Q: The target is the Mce-associated membrane protein from Gordonia: MTTTEAATEAATEPAGREPDVAETGTRRRLLHRVLLWPAGLTVRMRRIVVGVLAAVTIAGTGTLGYVWWAAASADADVAAGQSALASARRDVPQLLSYDYRTIDQAFPEAAKTLLTGKFLTEYTELGASVIQPAAKRDDIVTKAEVVEASVVSAKADAVTVLLFVNQTTTSKGMEGPRLDGSRVRVDLTKDGDSWKISEFVPV

The starting nanobody, numbered sequentially like the target, is: QLQLVESGGGLVQAGGSLRLSCTASGSADYMGWFRQGPGKEREFVAVIDTSDGTTYYVDSVKGRFTISRDNAKNTLYLQMNSLKSEDTAVYYCAAIRIHLQIPRGYWGKGTRVTVSS

Predicted complex (target, then binder):
Amino acid sequence: MTTTEAATEAATEPAGREPDVAETGTRRRLLHRVLLWPAGLTVRMRRIVVGVLAAVTIAGTGTLGYVWWAAASADADVAAGQSALASARRDVPQLLSYDYRTIDQAFPEAAKTLLTGKFLTEYTELGASVIQPAAKRDDIVTKAEVVEASVVSAKADAVTVLLFVNQTTTSKGMEGPRLDGSRVRVDLTKDGDSWKISEFVPV
Amino acid sequence: QLQLVESGGGLVQAGGSLRLSCTASGSADYMGWFRQGPGKEREFVAVIDTSDGTTYYVDSVKGRFTISRDNAKNTLYLQMNSLKSEDTAVYYCAAIRIHLQIPRGYWGKGTRVTVSS
Repeated sequence: MTTTEAATEAATEPAGREPDVAETGTRRRLLHRVLLWPAGLTVRMRRIVVGVLAAVTIAGTGTLGYVWWAAASADADVAAGQSALASARRDVPQLLSYDYRTIDQAFPEAAKTLLTGKFLTEYTELGASVIQPAAKRDDIVTKAEVVEASVVSAKADAVTVLLFVNQTTTSKGMEGPRLDGSRVRVDLTKDGDSWKISEFVPV
Repeated sequence: QLQLVESGGGLVQAGGSLRLSCTASGSADYMGWFRQGPGKEREFVAVIDTSDGTTYYVDSVKGRFTISRDNAKNTLYLQMNSLKSEDTAVYYCAAIRIHLQIPRGYWGKGTRVTVSS
């Protein structure tokens, strides 16, 4: 066979038949029209079609990129919230539990380890001069536990949590332990690989 | 929140006296005075236990300063006698709440005391 003679085209045509190619050629022409649609246009129309397709592609890519970025940012914020909440559940009891017998050493160590910002400054200013002497004068022992905890808001480097805390306190002159419950808002900021408490507010 | 308003600051000659006042909008377990000299960190001056009136002073002011409180007016006073140039500072009223789980301090805006030689 000579491939050029496309026996498919007119080879099987009966004598006298008009264009056999019509049916096969119509499918090919239709297929070519669909596939070569841009090529059947003027240069100006082709540029417009290409420009529109490019614009749609760029808009679609930009939208997908924005959606991906938004999702990744939300995942990071959620992870930060969970991490900071875990830190708060661990660290707040250490901060709220103290014993007059060890407070001179324990109080400054807790401040340095767990706190940052203005709260660290205030805690340090009041510690040796007022808080530690007061606790020792009244023989104060306090133990705290977190009974409920939730994230209020979270960003990758700053989280606010809400804690419900029970404290059991004994002191000189008390007729047995006192149980106190409180609800506190705790702001945490990331310091290196750890979370530190920057604000602590009863609510 | 607990609000504190100081008054009574001013200019006084060395050896003179001055009385500071602080009015609080609510209760606290301790009330006291801190001061911040030029270029220095804020330092403790005096504190009073609001329940029984027990007082405590930094050594540098013992015998010269007297802290007191008027329960009816919810007002804290600091009587400063025999003032020295090193007493020049901004004096801050502080209220300390200990029984609220974590010790918290509340501060006024401060009142300036200048002791001239």

All structures and binding outcomes here are computed predictions, not measurements.

Does the binder gain or lose affinity with G53S?

A: Neither; predicted affinity is about the same, so the start remains the running best. Neither residue makes steady contact with the target, although binder I98 now meets target I131 and binder P103 meets target Y123.

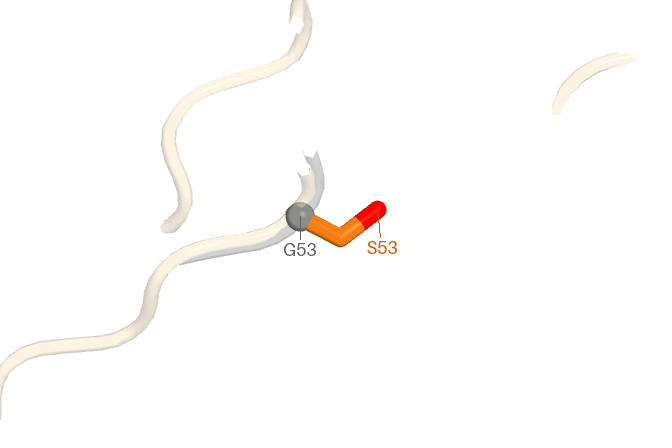
G53S, with the old side chain gray, the new orange, and no target residue (otherwise blue) close enough to draw. The close-ups each come from a single predicted structure, whose polar contacts are dashed; the description keeps to bonds found in a majority of the models.

Q: Does binding go down after P103I?

A: Yes, predicted binding goes down. Proline rests against target I131, whereas the isoleucine mutant cannot be placed reliably. The rigid ring may help shape the binder's loop.

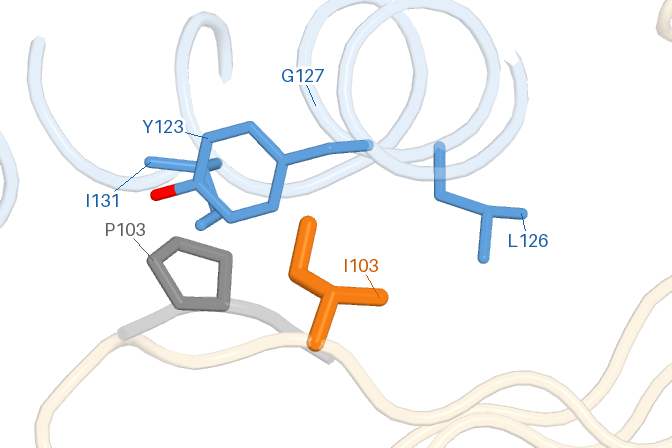
P103I with target Y123, L126, G127 and I131.

Q: Does Y30M change the binder's hold?

A: The predicted hold becomes much firmer, making this the running best. Methionine keeps tyrosine's contact with target V130 but gives up A134 and a hydrogen bond to R137. Binder D49 and I96 also lose contacts, while binder H99 gains target S182 and P202, and binder L100 gains target L96. The benefit may come from that loop settling in.

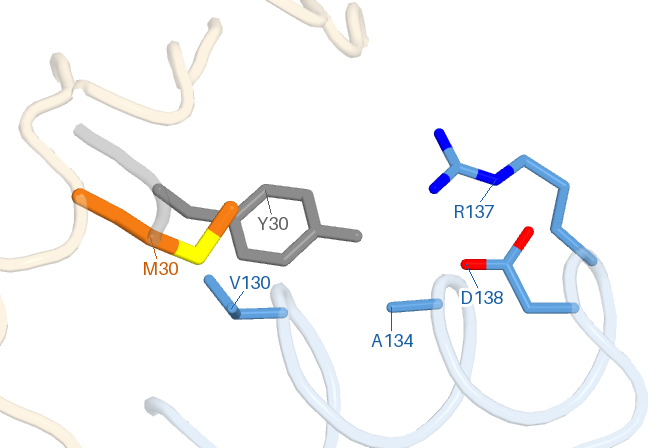
Y30M with target V130, A134 and R137.

Q: Say we add I102Q and P103A. Gain, loss, or no real change?

A: A large predicted loss. Binder I102 sits among target L95, L96, F119, Y123 and F200, and binder P103 against target Y123, L126 and I131. The mutant has no dependable pose. Polar glutamine probably suits that oily pocket poorly, but either swap could be responsible.

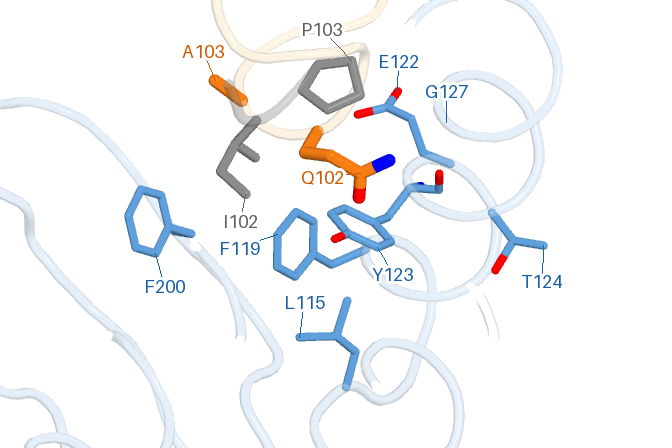
I102Q and P103A overlaid on the earlier pose, with target F119, Y123 and F200.

Q: Would skipping R104T with G105S mean missing a better binder?

A: No, predicted binding declines sharply. Binder R104 forms a salt bridge with target E199 and hydrogen-bonds to F200's backbone, while binder G105's backbone bonds to target E122. The mutant's placement is too uncertain to show what survives.

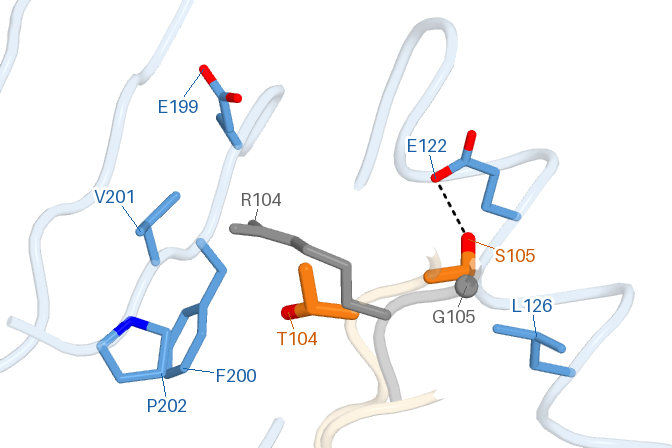
R104T and G105S with target E122, E199 and F200.

Q: How do H99I and P103I together change engagement?

A: They greatly weaken predicted engagement, leaving no trustworthy pose. Isoleucine cannot reproduce histidine's hydrogen bond to target S182, which may add to the cost already seen for replacing the proline.

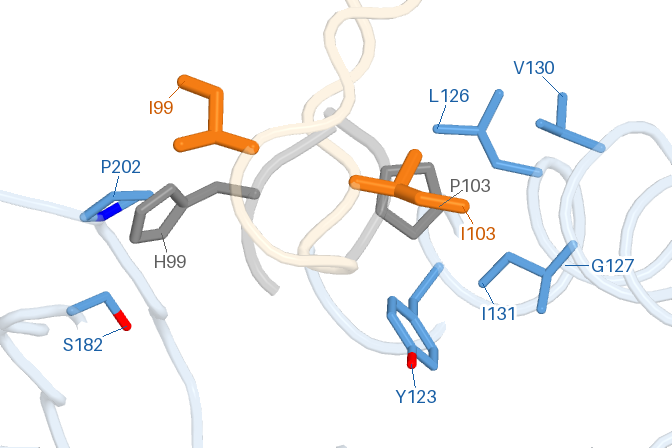
H99I and P103I with target Y123, I131, S182 and P202.

Q: Does the mutant with T54Q and I102F gain or lose affinity?

A: It loses a great deal of predicted affinity. Binder position 54 only grazes target R137 either way. Phenylalanine keeps target L96, F119, Y123 and F200 but loses L95. Its ring may be too bulky, though these modest contact changes hardly explain the drop.

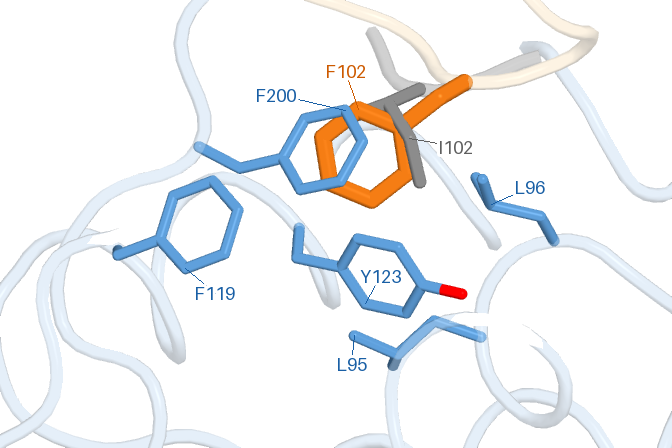
I102F with target L95, L96, F119, Y123 and F200.

Q: After T54K and R104F, does binding go up or down?

A: Predicted binding goes far down. Lysine lies more closely against target R137, but phenylalanine loses arginine's links to target E199 and F200 and finds no steady partner. The pose shifts, with binder R42 trading target E125 for E122 and binder I96 leaving target L126. Placing lysine beside a positive arginine may also hurt.

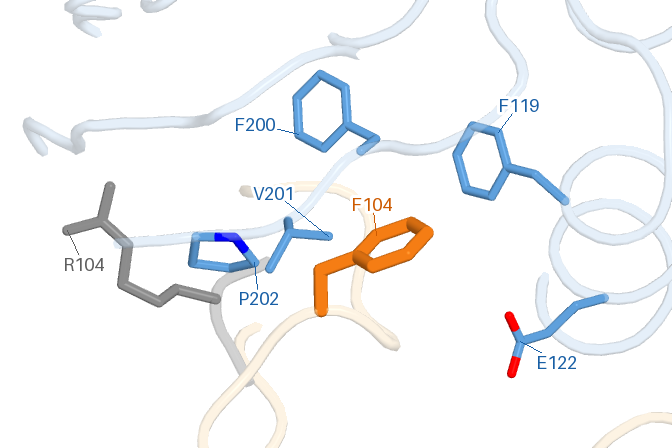
R104F, with the old binder overlaid on the new pose, near target F119, E122 and F200.

Q: Does H99T alone affect the hold?

A: Yes, the predicted hold is greatly reduced. Histidine hydrogen-bonds to target S182 and leans on P202, while the mutant has no reliable placement. Threonine can hydrogen-bond too, so histidine's reach and ring shape probably matter.

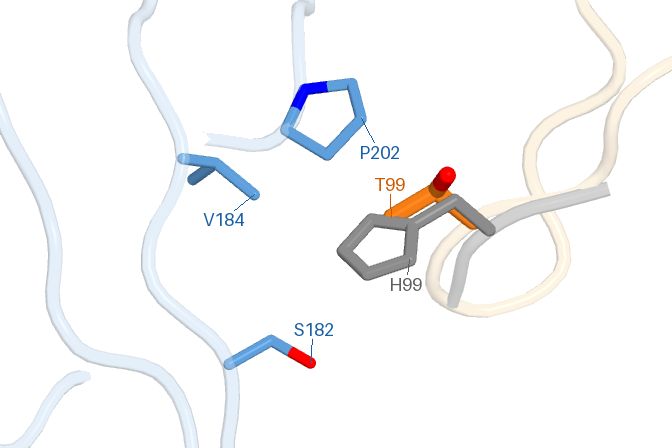
H99T with target S182, V184 and P202.

Q: Suppose we introduce Q101G and R104K. Gain, loss, or no real change?

A: A predicted gain, and both swaps join the running best. Glycine gives up glutamine's hydrogen bond to target Y98 and just brushes Y98, F107 and I131. Lysine exchanges arginine's bonds for light contact with target E122 and L126, so the E199 salt bridge appears dispensable. The contacts don't explain the gain; glycine might let the loop turn more easily.

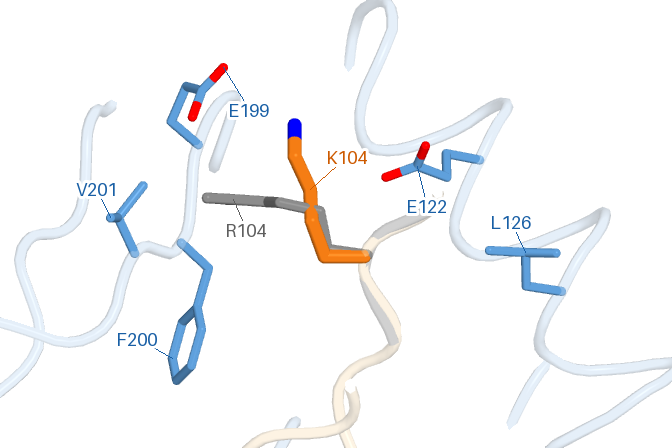
R104K with target E122, L126, E199 and F200.

Q: Would leaving out L100F with G105L mean missing a better binder?

A: No, predicted binding falls steeply, and the pose becomes uncertain. Binder L100 nestles among target L96, V165, Q167 and S182, and binder G105 sits close enough to bond its backbone to target E122. Larger side chains may crowd either site.

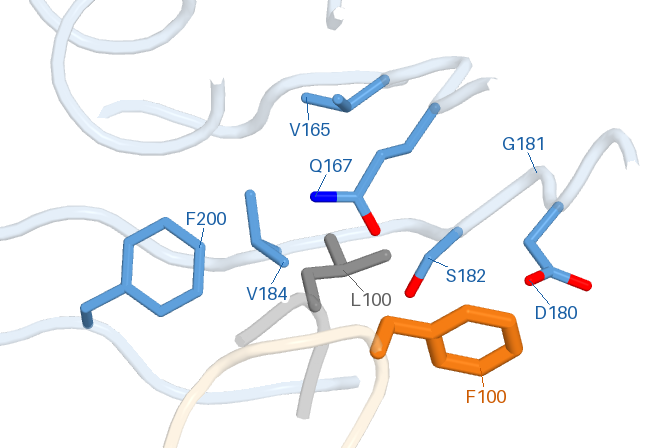
L100F overlaid on the earlier pose, with target V165, Q167 and S182.

Q: How do M30Y and I102V change engagement?

A: They strengthen predicted engagement, and this becomes the running best. The restored tyrosine touches target V130, as methionine does. Valine keeps target F119, Y123 and F200 but no longer reaches L95 or L96. Since methionine is preferred in the starting design, valine may supply the gain, or the altered loop may change what position 30 needs.

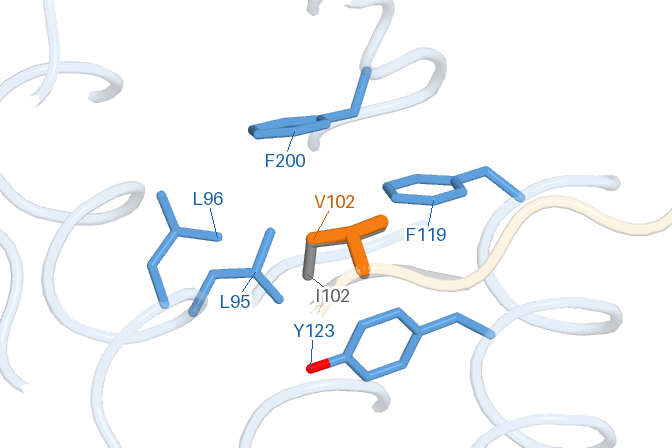
I102V with target L95, L96, F119, Y123 and F200.

Q: Does P103F gain or lose affinity?

A: It loses predicted affinity heavily. Phenylalanine retains proline's target partners Y123, L126 and I131 and adds F107 and G127. Contacts shift elsewhere, with some gained but others lost, including binder D52's salt bridge to target R137. Extra contact apparently cannot replace proline's shape.

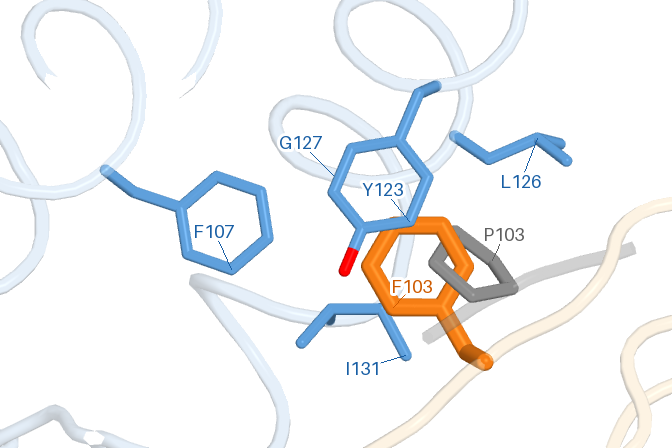
P103F with target F107, Y123, L126, G127 and I131.

Q: Which way does binding go after L100G and G105A?

A: Far down, in the prediction. Glycine keeps the backbone hydrogen bond to target Q167 but loses all of leucine's packing. Alanine touches target L126 instead of bonding to E122, and binder W107 loses that same leucine. Both an emptied pocket and an intruding methyl group could contribute.

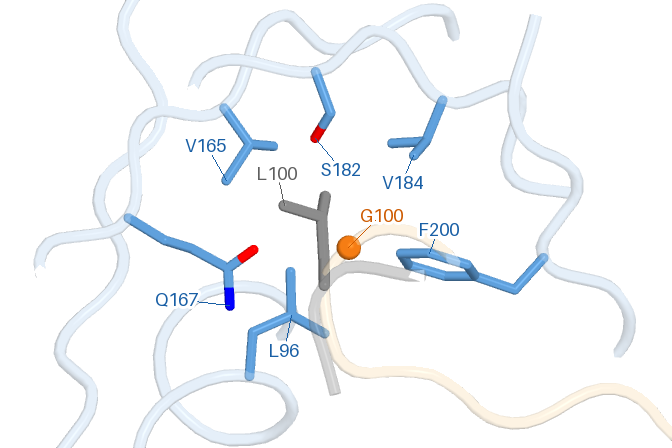
L100G with target L96, V165, Q167 and S182.

Q: Do D52P and L100K alter the hold?

A: Yes, the predicted hold is much weaker, with no convincing pose. Proline cannot form aspartate's salt bridge to target R137, and lysine would bring a charge to leucine's site beside target L96 and V165. Either could be costly.

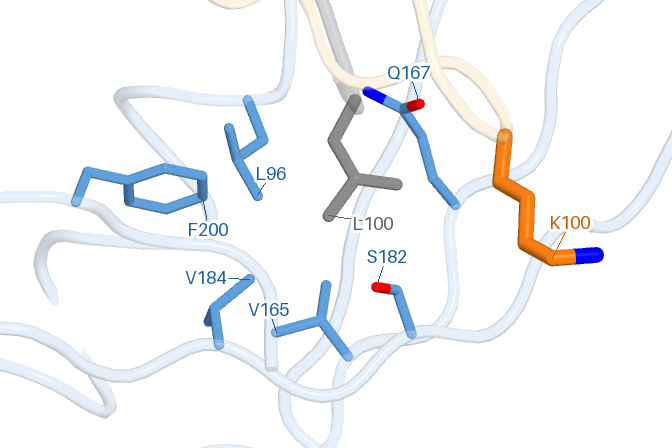
L100K overlaid on the earlier pose, with target L96, V165 and Q167.

Q: Say we make I98L and G105S. Gain, loss, or no real change?

A: A predicted loss. Leucine keeps isoleucine's contact with target I131, and serine keeps the backbone bond to target E122 while adding another hydrogen bond to it. However, binder W107 loses target E122, E125 and L126. As with alanine, a side chain at 105 may displace the tryptophan, though that swap is never isolated.

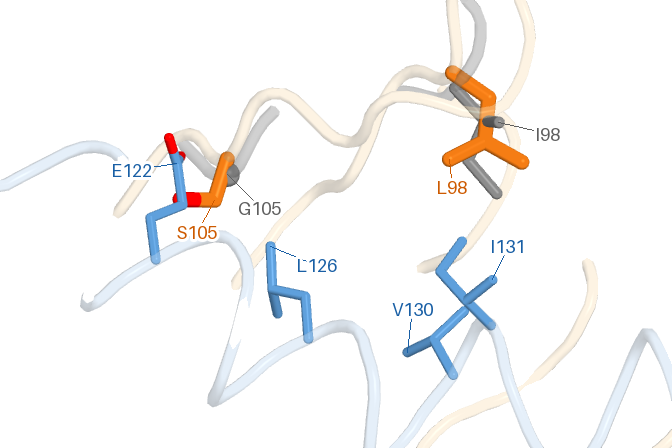
I98L and G105S with target E122, L126, V130 and I131.

Q: Which design is best overall?

A: The one carrying Q101G, I102V and R104K, with position 30 back to tyrosine. It is predicted to bind far better than the start, with a confidently modelled interface.

Its sequence is: QLQLVESGGGLVQAGGSLRLSCTASGSADYMGWFRQGPGKEREFVAVIDTSDGTTYYVDSVKGRFTISRDNAKNTLYLQMNSLKSEDTAVYYCAAIRIHLGVPKGYWGKGTRVTVSS

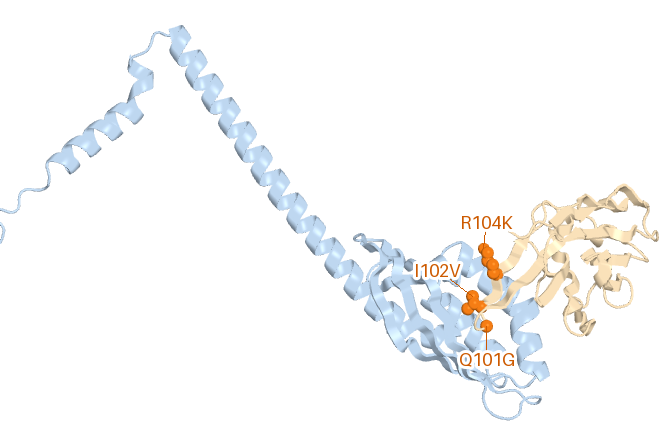
The final complex, with the target pale blue, the binder pale orange, and side chains differing from the start as orange spheres.

Q: What does this target want from a binder?

A: The predictions favor a closely fitted, largely hydrophobic loop. That means leucine at binder 100 against target L96 and V165, a compact branched residue at 102 against target F119, Y123 and F200, and proline at 103 against target Y123, L126 and I131. Glycine at 101 and lysine at 104 are favored as a pair.

Around that core, they favor histidine at 99 for target S182 and P202, and glycine at 105, which seems to leave room for binder W107. Salt bridges run from binder D49 and D52 to target R137, and from binder R42 to target E125, while tyrosine or methionine at 30 covers target V130.

The clearest things to avoid are replacing binder H99 or P103. Paired swaps also argue against glycine, charge or an aromatic ring at 100, polar or bulky residues at 102, and adding a side chain at 105.